The binder covered a mostly helical surface on the DH domain of the muscle M-line assembly protein unc-89 from Caenorhabditis elegans. The site took in two helices, the loop joining them and a stretch near the C-terminus of the domain.

Target sequence: KRDQVYHELLRSEEEFVSSLRTCVDDYIKVLDDPEVPEAVKKNREELTLNIPELYNFHANVMLKGLNYYSDDPGKVGQTFVRLEKDFESHVEFYKQYADTLKLLEEPEIKRFFEGLSAKNDAGASSFVDHVKEIADRMVQYQNYFKEFVKYSARAHGSSKSIQKALELVTTIPQRVHDL

Starting minibinder, 82 residues: SLEEAEREDERTFTEDLALLEAQARLLQEMIAILEEASGGHPSEETREEIADLESRLRRKFSHIADLKTVMAHMRRRYAAAR

The predicted pose of the binder on its target:
Amino acid sequence: KRDQVYHELLRSEEEFVSSLRTCVDDYIKVLDDPEVPEAVKKNREELTLNIPELYNFHANVMLKGLNYYSDDPGKVGQTFVRLEKDFESHVEFYKQYADTLKLLEEPEIKRFFEGLSAKNDAGASSFVDHVKEIADRMVQYQNYFKEFVKYSARAHGSSKSIQKALELVTTIPQRVHDL
Amino acid sequence: SLEEAEREDERTFTEDLALLEAQARLLQEMIAILEEASGGHPSEETREEIADLESRLRRKFSHIADLKTVMAHMRRRYAAAR
């Protein structure tokens, strides 16, 4: 049961990394095009957030860490706790998240991203969908770690590192109140 | 200005209180998860983890009460200064 939850977490991380890559390739990189509207160009940094940094963290650190310990799911709590400093990138994201969502509602900017989305395949995520998915990832981790606490207790194992990891991923969204 | 100081203090206290309350709710939820998973028969390790969480929760409630006391004091000071 714990092993099943671990492999679900790993699969979901692979999917999240793939989603971040798509967001970078289809939306973020397009902001460097000199032909983008002035409203977009003027707000490029705010629209970019730190999504490329988040992609790098998840692709090159988090996913590799989970794969490295795939034979020892009991290390899942320690894996997250060791990455506490790297999770500061998510705190930075949350500090700007609400303002960027508001910026994405401005008509010229909204039309620009809707135009990009229209060029993508049916069913592809919009930029707003990607931004909201990043915000939701910490909640998804919380749900996985609640399952880890439960199954560690049923196996009569210690859940101390799992509890610390759950505290970490729960606290990150709360360090910015303007969400 | 006095108004700027009041707004900054309110923002800071509200943010700190929200964080403390979220942390308290997480501790309560962890206790509930451990108790439910144990079905009334916790191992010694689980009993120790629950006791630790309960101690941390009591300290968290004490912090929340202290912060609320400071908030009420500061609000009275700003009201009197107006």

All structures and binding outcomes here were computed, and none was measured.

At the start, binder helix 1 laid L26, M30, I33 and L34 across the target helices, while its E15, L19 and A22 met target Q174 and H177. From binder helix 2, E45 and E49 hydrogen-bonded to the target loop at S158 and S159. Binder E29 and R56 formed salt bridges with target K146 and E167, respectively. Each design was made from, and compared with, the best sequence so far, called the parent sequence.

The binder was first changed by R11E/E15L/I33A/E45H, with no net effect on predicted binding. The short A33 gave up the contacts of I33 with target K146, V149 and K150, L15 left target H177, and H45 lost the hydrogen bond to target S158. Position 11 had no lasting contact either way. The binder adopted a different pose, so this result did not show that the old contacts were dispensable in the original one.

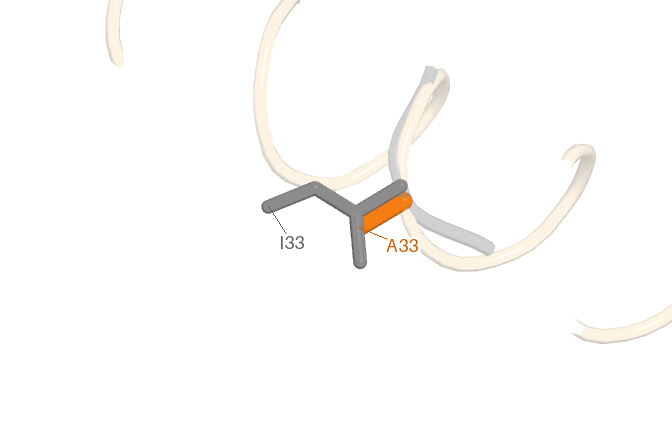
I33A, with the old binder laid onto the new pose and no target residue near enough to draw; close-ups show old side chains in gray, new ones in orange and target residues in blue. Each close-up shows one of several predicted models, with close polar atoms joined by dashes; only those that persist from model to model count as bonds in the text.

The sequence containing E15Y/A37E was predicted to bind about as tightly as the parent sequence, which was retained. Binder Y15 lay against target R175 and H177 and hydrogen-bonded to the H177 backbone. Binder E37 stayed on target K150 and added a salt bridge to R154. The cost of shedding water from these polar groups may have offset the new interactions.

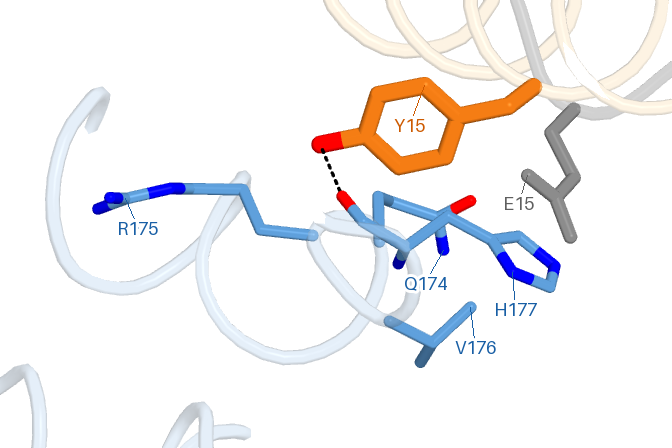
E15Y with target Q174, R175, V176 and H177.

Checked in silico, E15G/I33W looked like a downgrade and was dropped. The binder could not be placed reliably. Glycine, replacing the glutamate beside target H177, may have loosened helix 1, or tryptophan may have been too bulky for the patch around target V149.

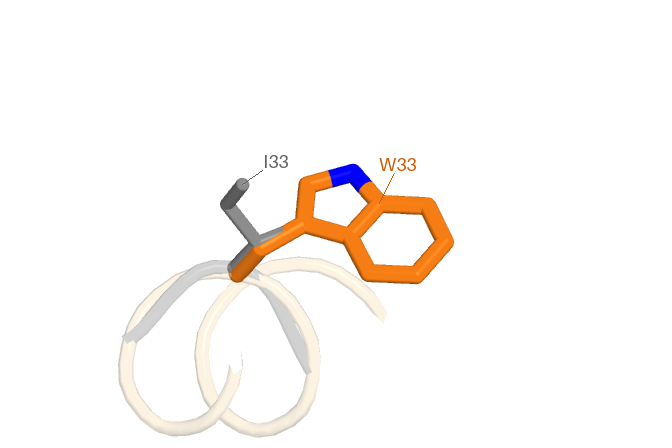
I33W, with the old binder superposed on the new pose.

The computed effect of E15T/L34H/S43H/E45H was neutral for binding, and the parent sequence stood. Binder T15 hydrogen-bonded to the backbone of target H177, and H34 touched target A153 where leucine had touched V149. Binder H43 stayed against target H156, joined there by H45, which left target S158. Binder E49 gained a salt bridge to target K160 but lost its bond to the S159 backbone, so gains and losses plausibly cancelled.

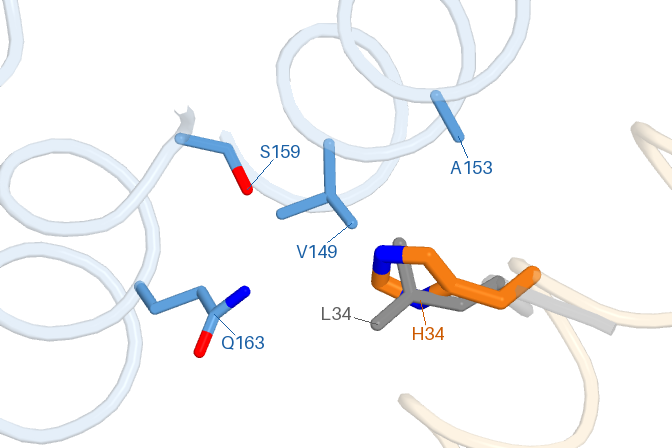
L34H with target V149, A153, S159 and Q163.

Against the parent sequence, I33L/E45S was modelled as worse and was discarded. No dependable pose emerged. Leucine branches differently from isoleucine and may have fitted less well among target K146, V149 and K150, while serine may have been too short to reach target S158. Neither substitution was tested alone.

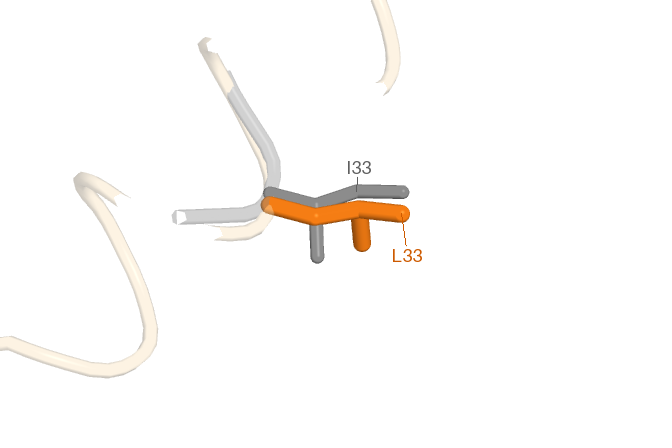
I33L, with the old binder overlaid on the new pose.

Next came L26T/D66E, which improved predicted binding and gave a new parent sequence. Binder L26 had rested on target L166, E167 and T170, whereas the smaller T26 met only L166. Position 66 made no persistent contact before or after, and binder E15 gained one with target V176. A small, partly polar side chain may have suited the neighbourhood of the charged E167, but glutamate also favors helices more than aspartate does, so either substitution could have helped.

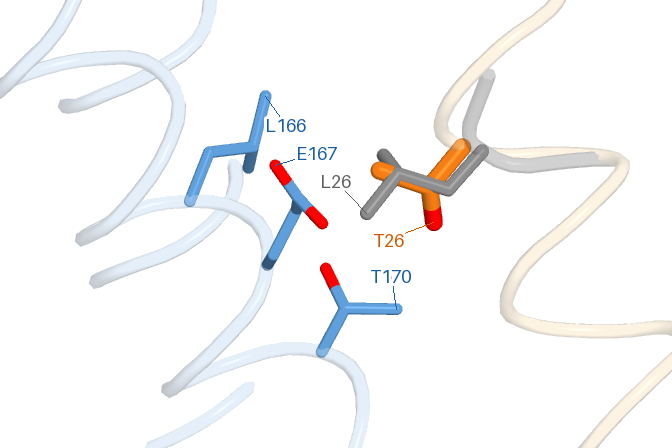
L26T with target L166, E167 and T170.

The binder was then changed by R11A/L19Q, and a large predicted impairment followed. The design had no trustworthy pose and was set aside. Binder R11 had lacked a steady partner, but L19 had leaned on target T171 and Q174. Putting a polar amide in place of that nonpolar contact was the likelier cause, although the pair did not isolate it.

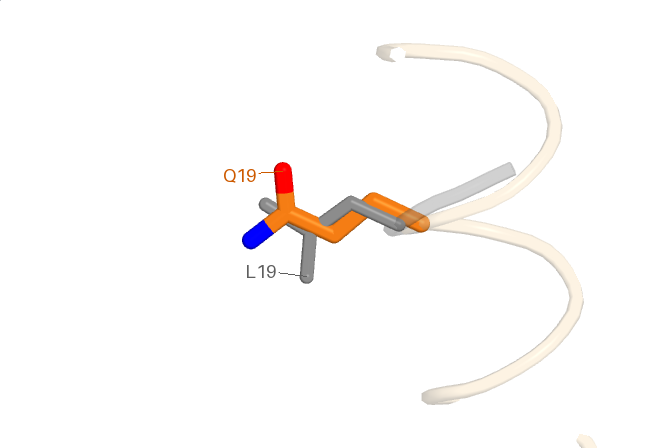
L19Q, with the old binder laid onto the new pose.

The sequence containing E49L/A65E was expected to bind far more loosely and was also dropped. Its placement on the target was uncertain. Binder E49 had hydrogen-bonded to both the side chain and the backbone of target S159, which a leucine side chain cannot do. Since binder A65 had made no regular contact, the lost carboxylate was the more probable explanation.

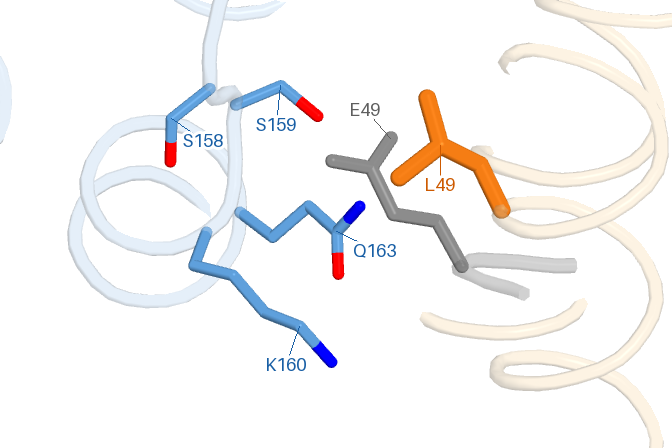
E49L with target S158, S159, K160 and Q163.

In silico, L27F/E35R looked like an upgrade, and both substitutions were carried forward. Binder L27 had not engaged the target steadily, but F27 reached target E167, while binder M30 lost its contact there. The larger ring may have covered the aliphatic part of that glutamate. Position 35 stayed out of the interface, though its charge reversal could have contributed.

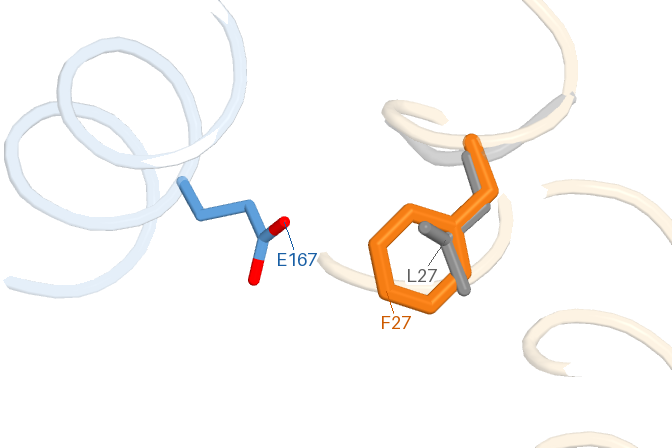
L27F with target E167.

The modelled effect of E15S/T46I was neutral, leaving the parent sequence in place. Binder S15 exchanged the contacts of glutamate with target V176 and H177 for a hydrogen bond to the R175 backbone, and binder I46 newly touched target A153. Losses elsewhere, including the bond from binder D16 to target H177, may have balanced these gains.

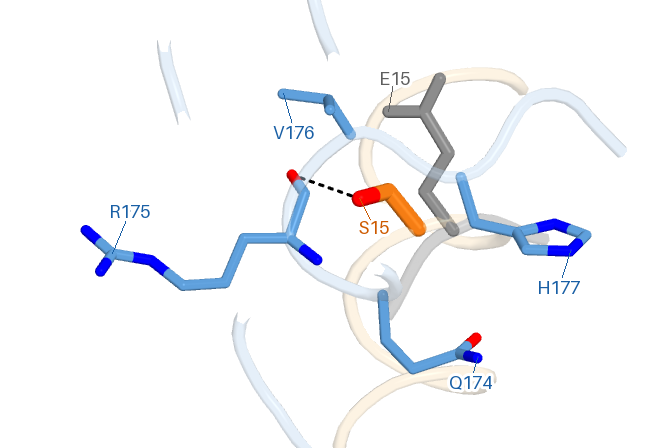
E15S with target Q174, R175, V176 and H177.

Relative to the parent sequence, D16S/Q28R was computed to be slightly better and was kept. Binder S16 lacked the hydrogen bond that aspartate had made to target H177, and position 28 had no stable contact in either form. The contacts did not explain this small gain.

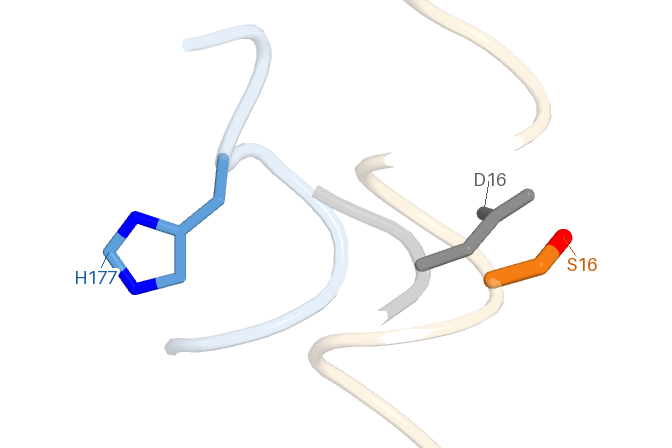
D16S with target H177.

Then came T14N/S16D/E44R/E49A, which greatly worsened predicted binding and was rejected. Binder positions 14, 16 and 44 held no steady contacts before or after. Binder E49 had hydrogen-bonded to target S158 and S159, whereas A49 only grazed Q163, and binder E45 lost its own bond to S158. Together with the E49L design, this pointed to E49 as an anchor on the loop, although both designs carried other substitutions.

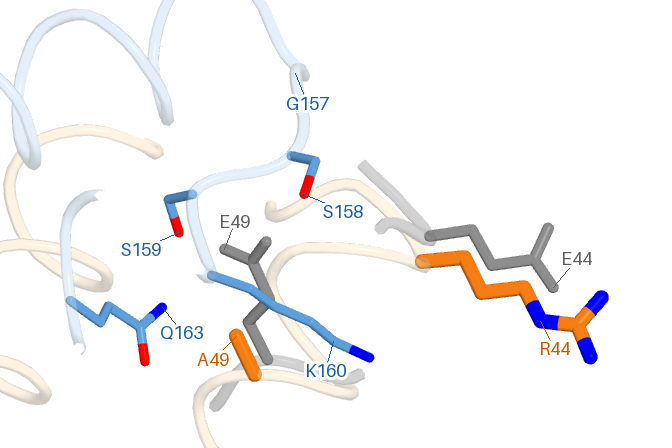
E49A and E44R with target G157, S158, S159, K160 and Q163.

Changing the binder by R11N/S43M impaired modelled binding, so the parent sequence stayed. Binder M43 touched target H156 as serine had, and position 11 remained without a steady partner. However, binder E45 and E49 both lost their hydrogen bonds to target S158, suggesting that the longer methionine may have nudged helix 2 away from the loop.

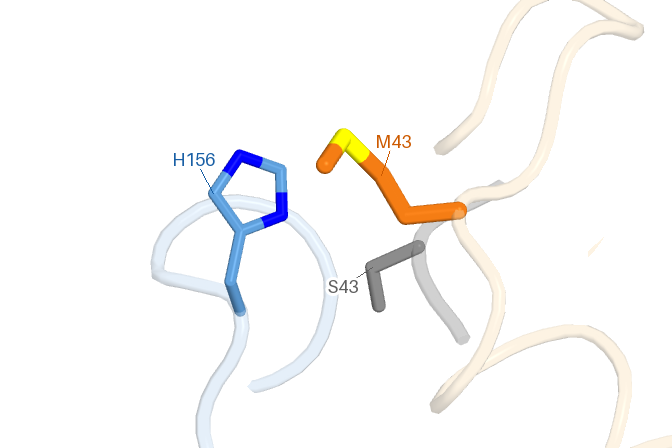
S43M with target H156.

The sequence containing E8H/E15S/T46I/F61P was predicted to bind slightly more tightly and became the parent sequence. Where binder E15 had only brushed target Q174, V176 and H177, S15 hydrogen-bonded to their backbone. Binder I46 made firmer contact with target A153, while binder S43 left target H156. Neither position 8 nor 61 engaged the target, and proline ordinarily disrupts a helix. Because E15S/T46I had been neutral in an earlier background, the source of the gain was unclear.

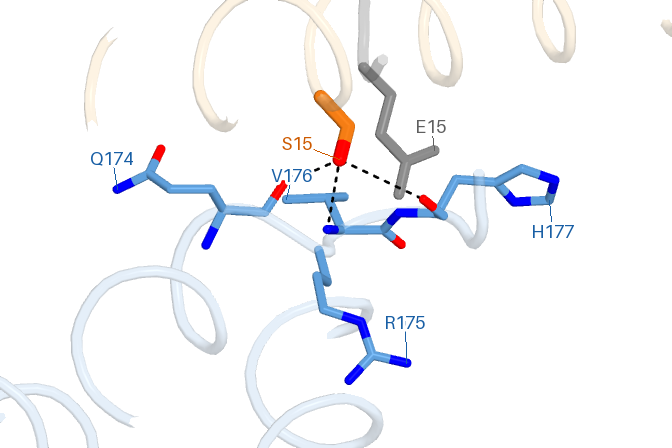
E15S with target Q174, R175, V176 and H177.

Checked computationally, E45H/I46S looked like an upgrade and was adopted. Binder H45 lay against target G157 as well as S158, which glutamate had already touched, while S46 only skimmed target A153. Binder S43 regained target H156, and binder E49 added close contact with target S159. A smaller residue at 46 may have let helix 2 settle onto the loop. E45H had also appeared in two neutral designs, so any benefit from it probably depended on context.

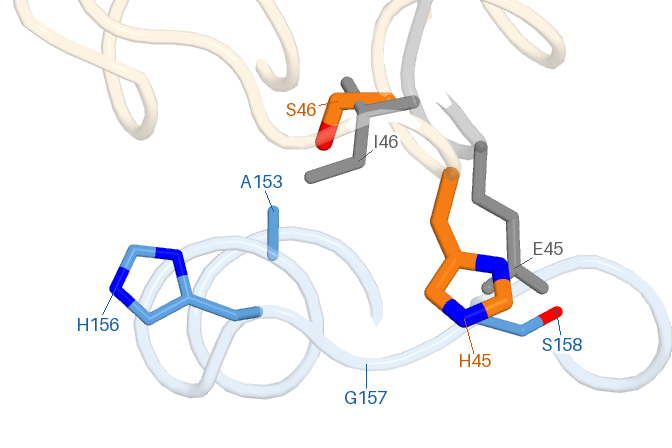
E45H and I46S with target A153, H156, G157 and S158.

This last design was the best overall, with a confidently modelled interface and far better predicted binding than the start. It carried E8H/E15S/D16S/L26T/L27F/Q28R/E35R/E45H/T46S/F61P/D66E.

Final sequence: SLEEAERHDERTFTSSLALLEAQARTFREMIAILREASGGHPSEHSREEIADLESRLRRKPSHIAELKTVMAHMRRRYAAAR

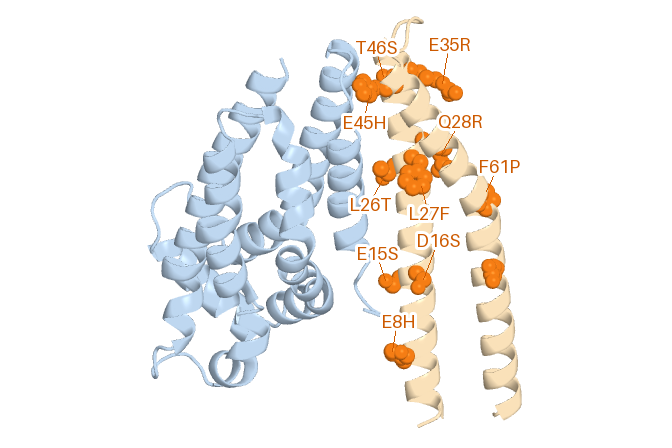
The whole final complex, with the target in pale blue, the binder in pale orange and side chains that differ from the start as orange spheres.

The predictions favored a largely nonpolar face on binder helix 1: L19 against target T171 and R175, M30 against Q163 and L166, and I33 and L34 around V149. A small residue at binder position 26, next to target L166, and an aromatic one at 27, over target E167, each accompanied a gain. The salt bridges from binder E29 to target K146 and from binder R56 to target E167 were present at both start and finish. Binder position 15 accepted varied side chains, with serine able to bond to the target backbone.

At the target loop from H156 to S159, the predictions favored a hydrogen-bonding glutamate at binder position 49, supported by small polar residues at 43 and 46 and, in that setting, histidine at 45. They disfavored designs with a nonpolar residue at 49, glutamine at 19, methionine at 43, glycine at 15, or tryptophan or leucine at 33, though each of these was seen only alongside other substitutions.